Researcher: How does a nanobody grip a surface where greasy side chains lie among acidic ones, beside a loop with backbone groups available for hydrogen bonding? That is the problem at this site on a histidine kinase from Thermoproteus.

The target sequence is: MKAGAIAKRPAIVVESGTTIEEAARIMAERRIGFLPVVSAGKLIGVISERDIVRAVASGVPPTAPVDEVMSREVVTVNFNDDVEAVWSLMREMDIRHIVVMRGDEIYGVISIRDFLAERIALGRLAQSPS

The starting nanobody is: QVQLVESGGGLVQAGGSLRLSCAVSGRTSSISAMGWFRQAPGKEREFVATIHWSRGVALYADSVKGRFTISRDTAKNMVFLQMNSLKIEDTALYYCAVEVNPGIIGFFNEDSYNYWGQGTQVTVSS

Modelled complex:
Amino acid sequence: MKAGAIAKRPAIVVESGTTIEEAARIMAERRIGFLPVVSAGKLIGVISERDIVRAVASGVPPTAPVDEVMSREVVTVNFNDDVEAVWSLMREMDIRHIVVMRGDEIYGVISIRDFLAERIALGRLAQSPS
Amino acid sequence: QVQLVESGGGLVQAGGSLRLSCAVSGRTSSISAMGWFRQAPGKEREFVATIHWSRGVALYADSVKGRFTISRDTAKNMVFLQMNSLKIEDTALYYCAVEVNPGIIGFFNEDSYNYWGQGTQVTVSS
């Protein structure tokens, strides 16, 4: 199974300069905890619920841009990568969300919950005859 | 710029071992990851192993897990590939590659690696 098959699509992204408040609103409305940040169509960072919590705890105002608090080291995979390799990467790097690329396009996002959902589905099929 | 020099390739019997080395010189202050890729004749270049530079986290292609070990020396800007239990299908030109900042790390994706060595040949005979 390929990463593209379990990725959530379309990727919900925000532009560079988006405020922390607006990013949090998007996360709440879309029920997601992770947003790729783009500038001129290029991936430049990612922001998570944890980043926002840390920002609030540090006194960063809600009007500050995501650029001030986002993670700039962005780990990506290709939509054709095997899900087992992506799982190993997420576990070894201790990351909860990963950006899936197709060429230069942000194809989607995978969360650790997506892997848990896939494993539960496979486990249900394996236990069907019982 | 950044320059990579591989060494350690050669001819080896199946079941044998080789250790590849790669030295990085030039502007090395922003290395994010280093990896090994290989290309057999008539095939596309494929991922072998990669290591996150600051954290030392290693990732491997399924075909080499348990047989190959990637390691790095951050003080000397070197990466190594210990290849054990070599098989005939491991015969390939092995490339060292490095990802340097701008912050995107695509570990398995060769297109994310900014600089490449010229390769060192590994030939495994029966």

Modeller: All the structures and binding changes here come from computer prediction, with no laboratory measurement. Numbering runs sequentially along each chain, without an antibody scheme.

In the starting model, the binder's CDR3 runs along the target's E73–T76 loop, making backbone hydrogen bonds through G103 and I105. Its F107 and F108 lie against the helix carrying the target's A85, L89 and M93. CDR2 meets that helix through R55, V57 and L59, while H52 hydrogen-bonds to the target's E73. Each step is compared with the baseline, the best design so far.

Researcher: What do G106P and F107L do in CDR3?

Modeller: The pair comes out far behind in the prediction, with no reliable pose. G106 only grazes the target's T76, while F107 covers its V75, L89 and M93. Proline restricts the backbone and leucine offers less surface, so either could be responsible.

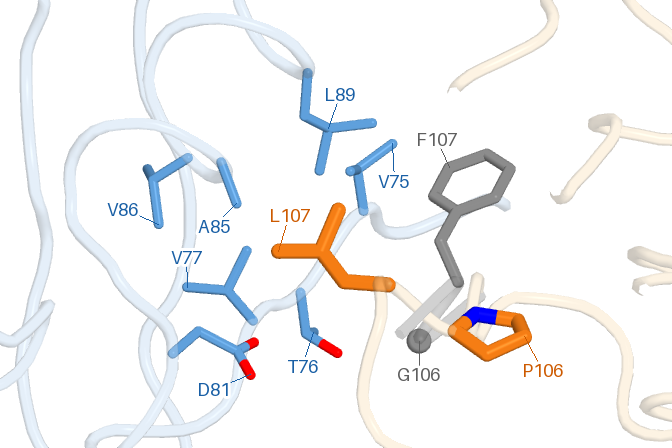
G106P and F107L near the target's V75, T76 and L89, with old side chains gray, new ones orange and target residues blue. Throughout, dashed lines are the polar contacts of just the one model drawn; the description keeps to bonds found in a majority of the models.

Researcher: And L59T with F108T?

Modeller: Predicted affinity is much lower, and the model cannot place the binder with confidence. L59 in CDR2 rests on the target's L89 and E92, and F108 on A85 and L89. Two small, polar threonines probably leave that helix poorly covered.

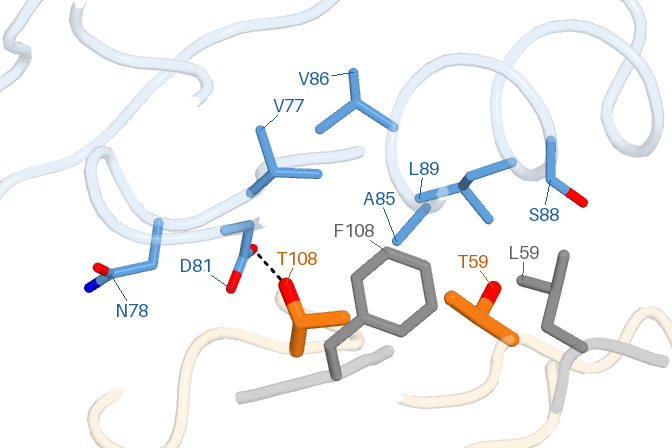
L59T and F108T near the target's A85, S88 and L89.

Researcher: What about I105L?

Modeller: It comes out behind in the prediction. Leucine keeps the packing against the target's E73 and the backbone bonds to V74 and T76, and even adds contact with V75. The contacts don't explain the loss, though isoleucine's branching near the backbone may favor the extended shape that pairing needs.

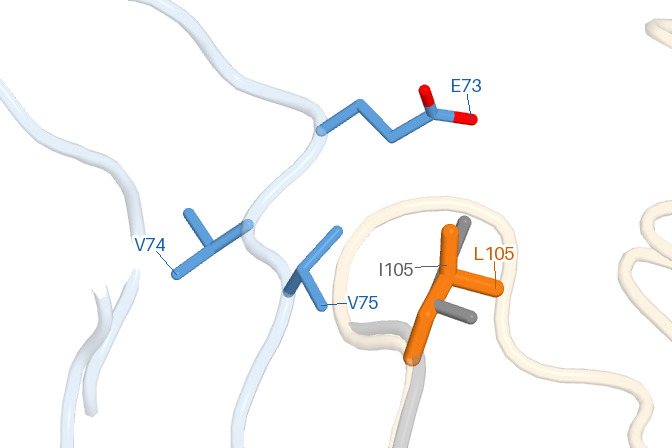
I105L beside the target's E73, V74 and V75.

Researcher: How does F107W fare with F108S?

Modeller: Predicted affinity is lower. Tryptophan keeps the target's L89 and M93 but loses V75, and serine trades packing on A85 and L89 for hydrogen bonds to D81 and the N78 backbone. The pose shifts: the binder's H52 loses its bond to E73, R55 and L59 change partners, and its D62 approaches the target's like-charged D82. The new polar contacts apparently cannot compensate.

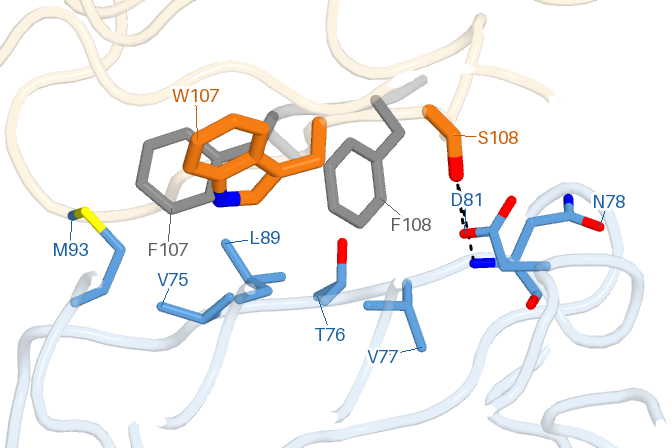
F107W and F108S near the target's N78, D81, L89 and M93.

Researcher: What happens with V57I and V100A?

Modeller: This pair comes out ahead in the prediction and becomes the baseline. In CDR2, I57 meets the target's E92 and M93 as valine did, perhaps more snugly with its extra carbon. The binder's position 100, in CDR3, makes no lasting target contact either way. Neither substitution can be credited separately.

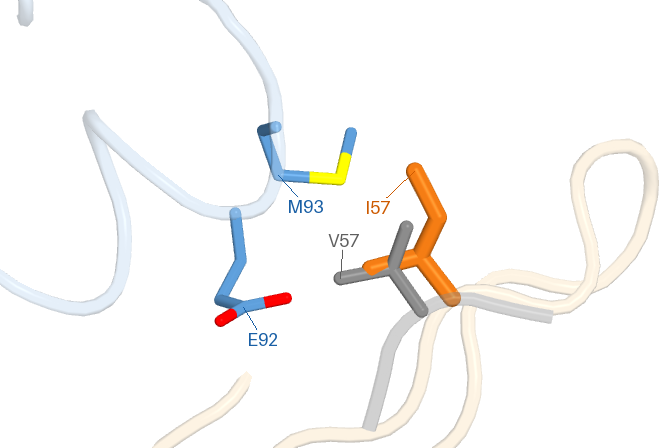
V57I beside the target's E92 and M93.

Researcher: And I104D with I105F?

Modeller: The prediction puts them far behind, without a dependable pose. I104 normally lies against the target's L43 and V74, a hydrophobic patch where a charged aspartate would be costly to bury. Phenylalanine at 105 might also disturb the neighboring backbone pairing.

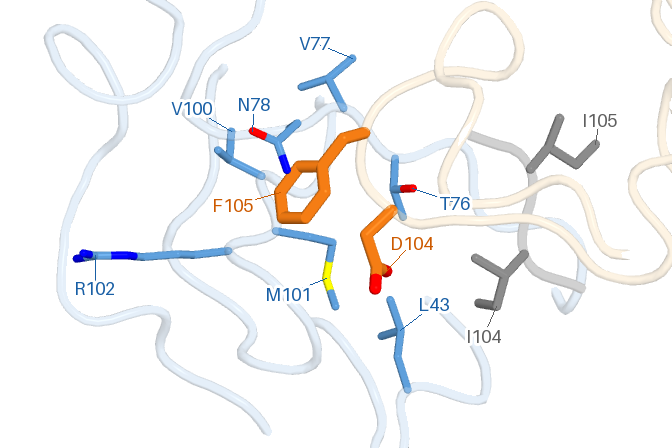
I104D and I105F laid onto the baseline pose, near the target's L43, T76 and V77.

Researcher: What does P102R do in CDR3?

Modeller: Predicted affinity is higher, so R102 is carried forward. Proline has no persistent target contact, and arginine merely brushes the target's R72, which hardly explains a gain. Removing proline may relax the loop, or positive charge may suit a site with several acidic residues.

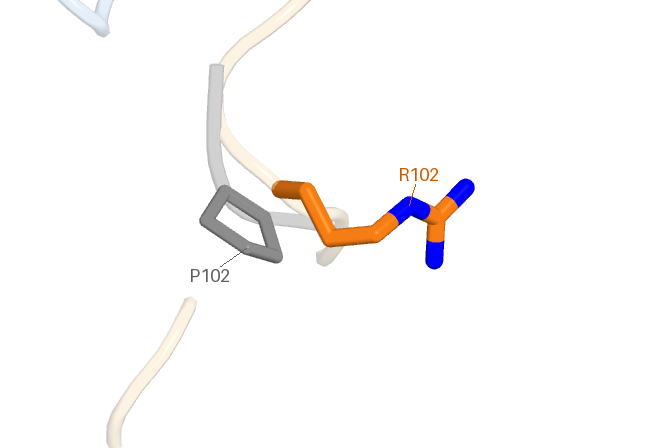
P102R, with no target residue close enough to be drawn.

Researcher: How about I105N?

Modeller: It falls far behind in the prediction. The backbone bonds to the target's V74 and T76 survive, but packing against E73 disappears. Together with the leucine result, this suggests that the position needs both a nonpolar side chain and isoleucine's particular shape.

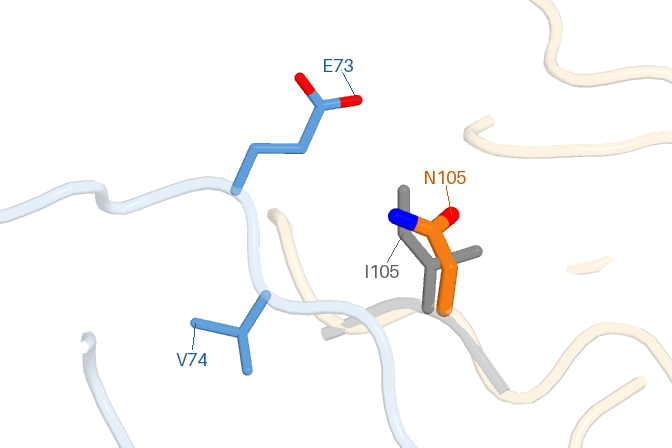
I105N beside the target's E73 and V74.

Researcher: What about R102T with I104L?

Modeller: Predicted affinity is lower. Threonine loses the light touch on the target's R72, leucine still meets L43 and V74, and the binder's F108 gains contact with V77. These small differences don't settle the cause. Threonine also replaces proline, however, so any benefit specific to arginine would be lost.

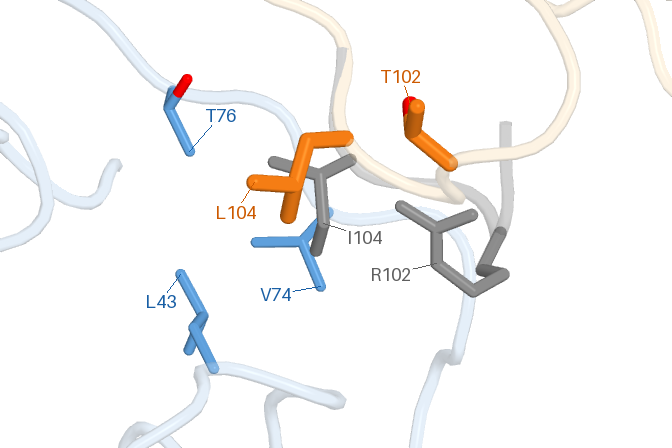
R102T and I104L, with the target's L43, V74 and T76.

Researcher: And R55L with F108V?

Modeller: They come out far behind in the prediction, and no convincing pose emerges. R55 packs against the target's M93 and hydrogen-bonds to its backbone, a bond that leucine's side chain cannot make. Valine probably also lacks the reach of F108 across A85 and L89.

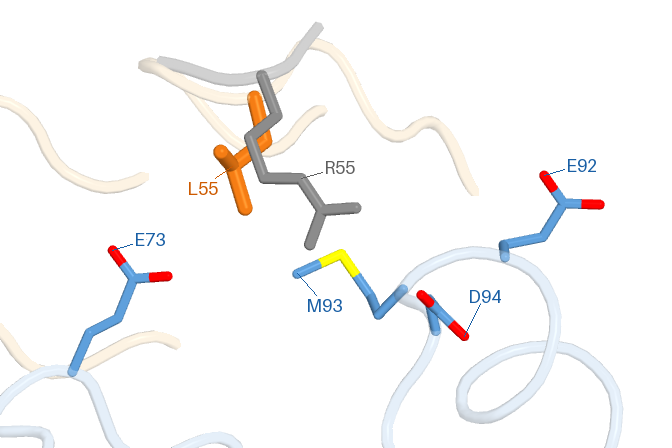
R55L laid onto the baseline pose, near the target's E92, M93 and D94.

Researcher: What follows from E99Q and G106S in CDR3?

Modeller: Predicted affinity is higher, and both join the baseline. Position 99 stays clear of the target. S106 grazes the target's V77 as well as T76, and the binder's F108 gains contact with D81. Serine may steady the loop, and removing a negative charge may help near an acidic surface, but the two effects are not separated.

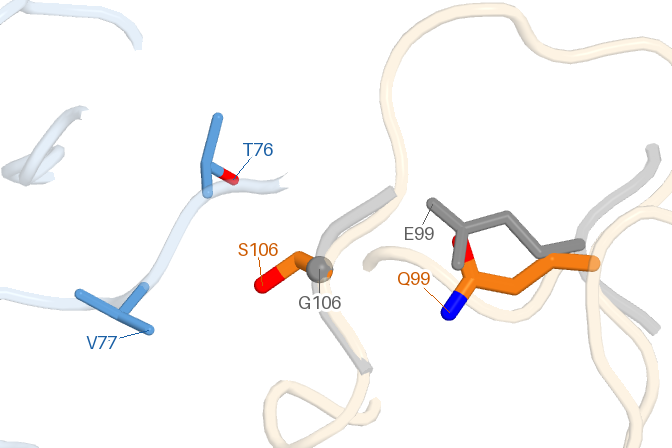
E99Q and G106S, with the target's T76 and V77.

Researcher: What about I57V with F107W?

Modeller: The pair lands far behind in the prediction, with the pose left uncertain. Valine takes a carbon away from the contact with the target's E92 and M93. Since the starting design docks with valine there, the likelier trouble is tryptophan's bulk among V75, L89 and M93.

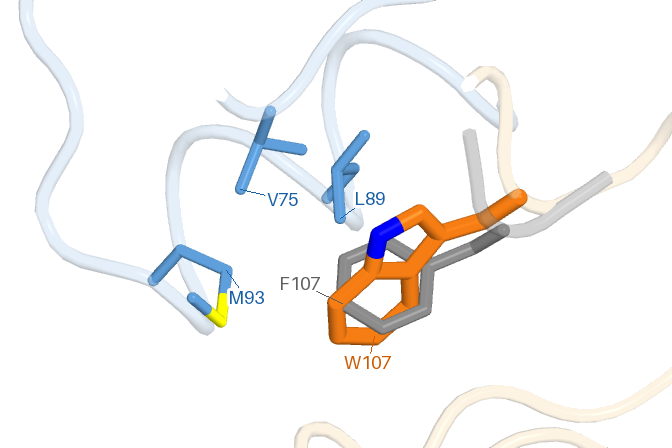
F107W beside the target's V75, L89 and M93.

Researcher: And R55S with L59G?

Modeller: Predicted affinity drops sharply, and the binder has no trustworthy placement. Serine is probably too short to reach the target's M93 backbone, and glycine has no side chain to lay against L89 and E92. Both would loosen CDR2's hold on the helix.

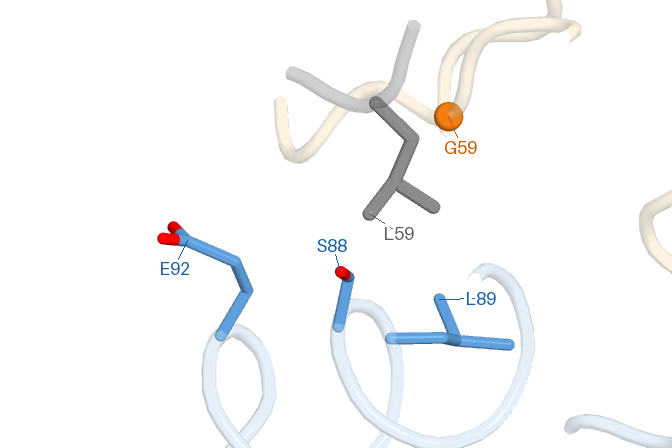
L59G near the target's S88, L89 and E92.

Researcher: What does E110A do?

Modeller: It comes out about level in the prediction, so the baseline stays. Neither side chain at this CDR3 position keeps contact with the target. Removing a negative charge is evidently not enough wherever it happens to sit.

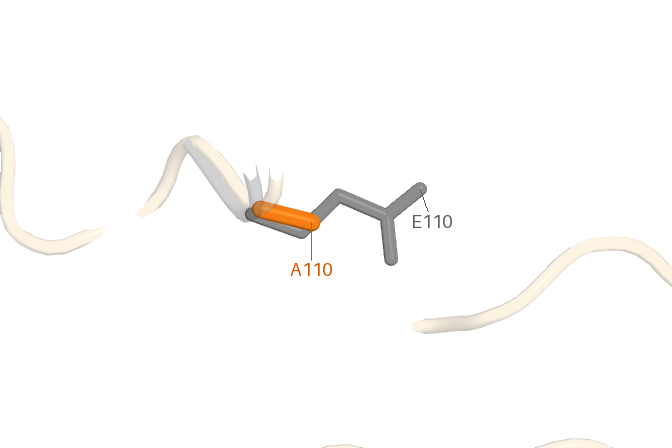
E110A, with no target residue near enough to show.

Researcher: How do R55D and F107L fare?

Modeller: Predicted affinity is much lower. Aspartate loses the backbone bond to the target's M93 and only skims that residue, while leucine keeps V75 and L89 but misses M93. The binder's H52 also loses its bond to E73. I105 gains some contact with V75 and T76, but uncovering M93 from two sides plausibly outweighs it.

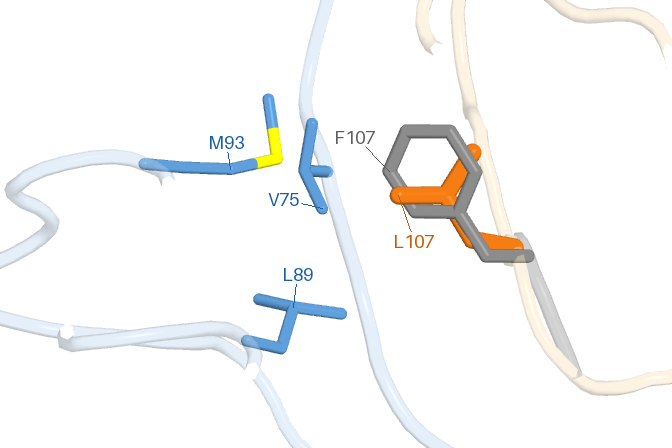
F107L beside the target's V75, L89 and M93.

Researcher: And E110A together with S112A?

Modeller: Predicted affinity is essentially unchanged, and neither is kept. Both CDR3 positions lack sustained target contact before and after, so trimming them seems to leave the interface alone.

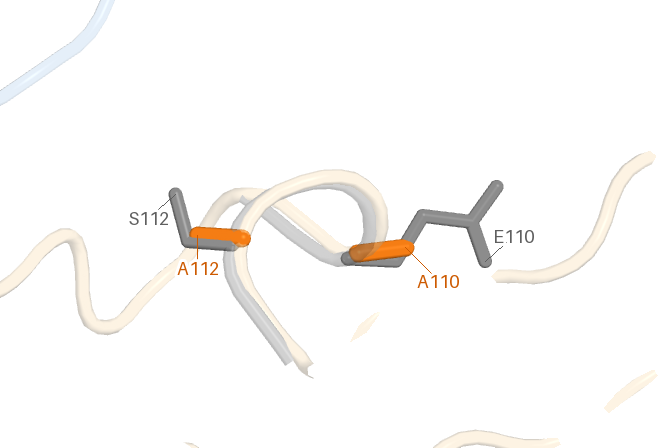
E110A and S112A, with no target residue close enough to appear.

Researcher: What about I104L with F108P?

Modeller: That design comes out far behind in the prediction and yields no credible pose. Leucine at 104 can still meet the target's L43 and V74, as it does alongside R102T. Suspicion therefore falls more on proline, which constrains the backbone and removes the ring covering D81, A85 and L89.

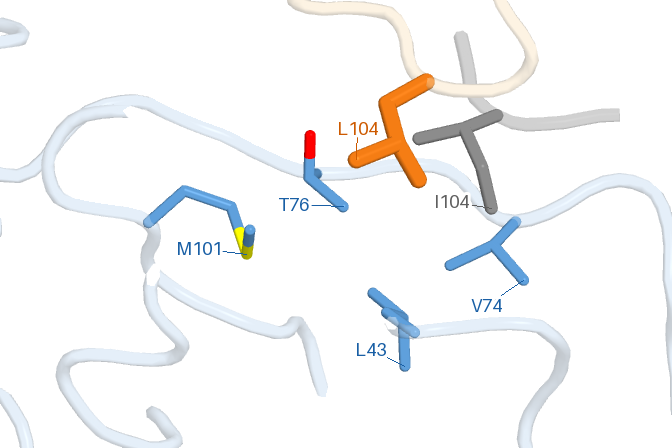
I104L near the target's L43, V74 and T76.

Researcher: And I57V with F108Q?

Modeller: Predicted affinity is far lower. V57 still meets the target's E92 and M93, but glutamine only brushes A85, giving up D81 and L89. The binder's L59 also loses E92, and F107 loses M93. This suggests that the F108 ring helps seat its neighbors, although the valine may contribute.

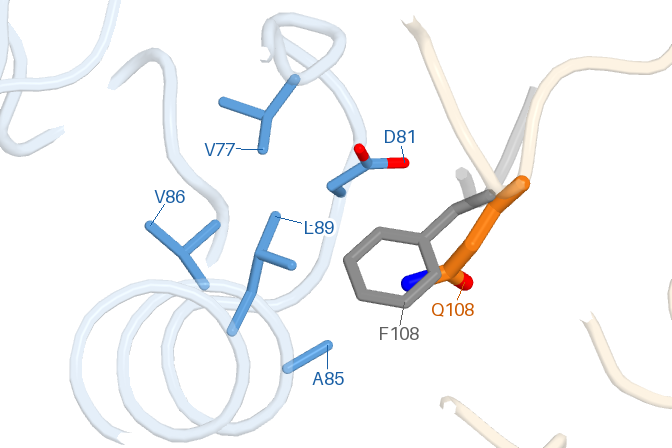
F108Q near the target's D81, A85 and L89.

Researcher: Which design is best overall?

Modeller: The one carrying V57I, E99Q, V100A, P102R and G106S. It comes out far ahead of the start in the prediction, with a confidently modelled interface.

Its sequence is: QVQLVESGGGLVQAGGSLRLSCAVSGRTSSISAMGWFRQAPGKEREFVATIHWSRGIALYADSVKGRFTISRDTAKNMVFLQMNSLKIEDTALYYCAVQANRGIISFFNEDSYNYWGQGTQVTVSS

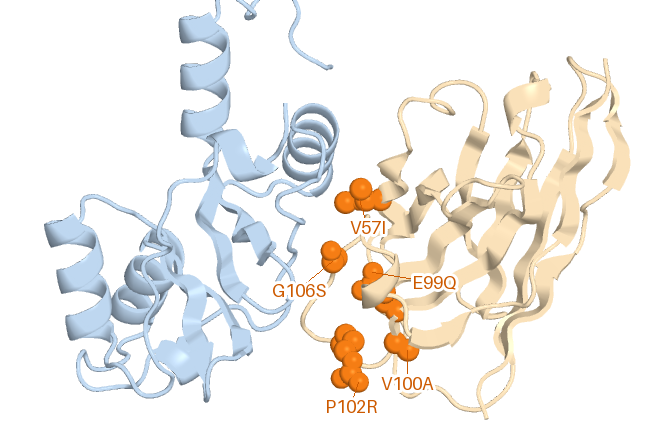
The final complex, with the target pale blue, the binder pale orange and side chains that differ from the start as orange spheres.

Researcher: What does this target want from a binder?

Modeller: The predictions favor backbone pairing with the target's V74 and T76 through the binder's G103 and I105. Isoleucine is preferred at 105, with a branched hydrophobic residue at 104 against L43 and V74. They also favor phenylalanines at 107 and 108, covering the target's V75, A85, L89 and M93. In CDR2, they favor aliphatic side chains at 57 and 59 along the helix, R55 reaching the M93 backbone, and H52 bonding to E73. Much of this evidence comes from paired substitutions, so individual contributions remain uncertain.

The predicted gains come from a modest enlargement at 57 and changes at CDR3 positions with little target contact, including arginine at 102. What to avoid, on these predictions, is shrinking the main packing residues, making them polar or charged, enlarging 107 to tryptophan, or putting proline at 106 or 108.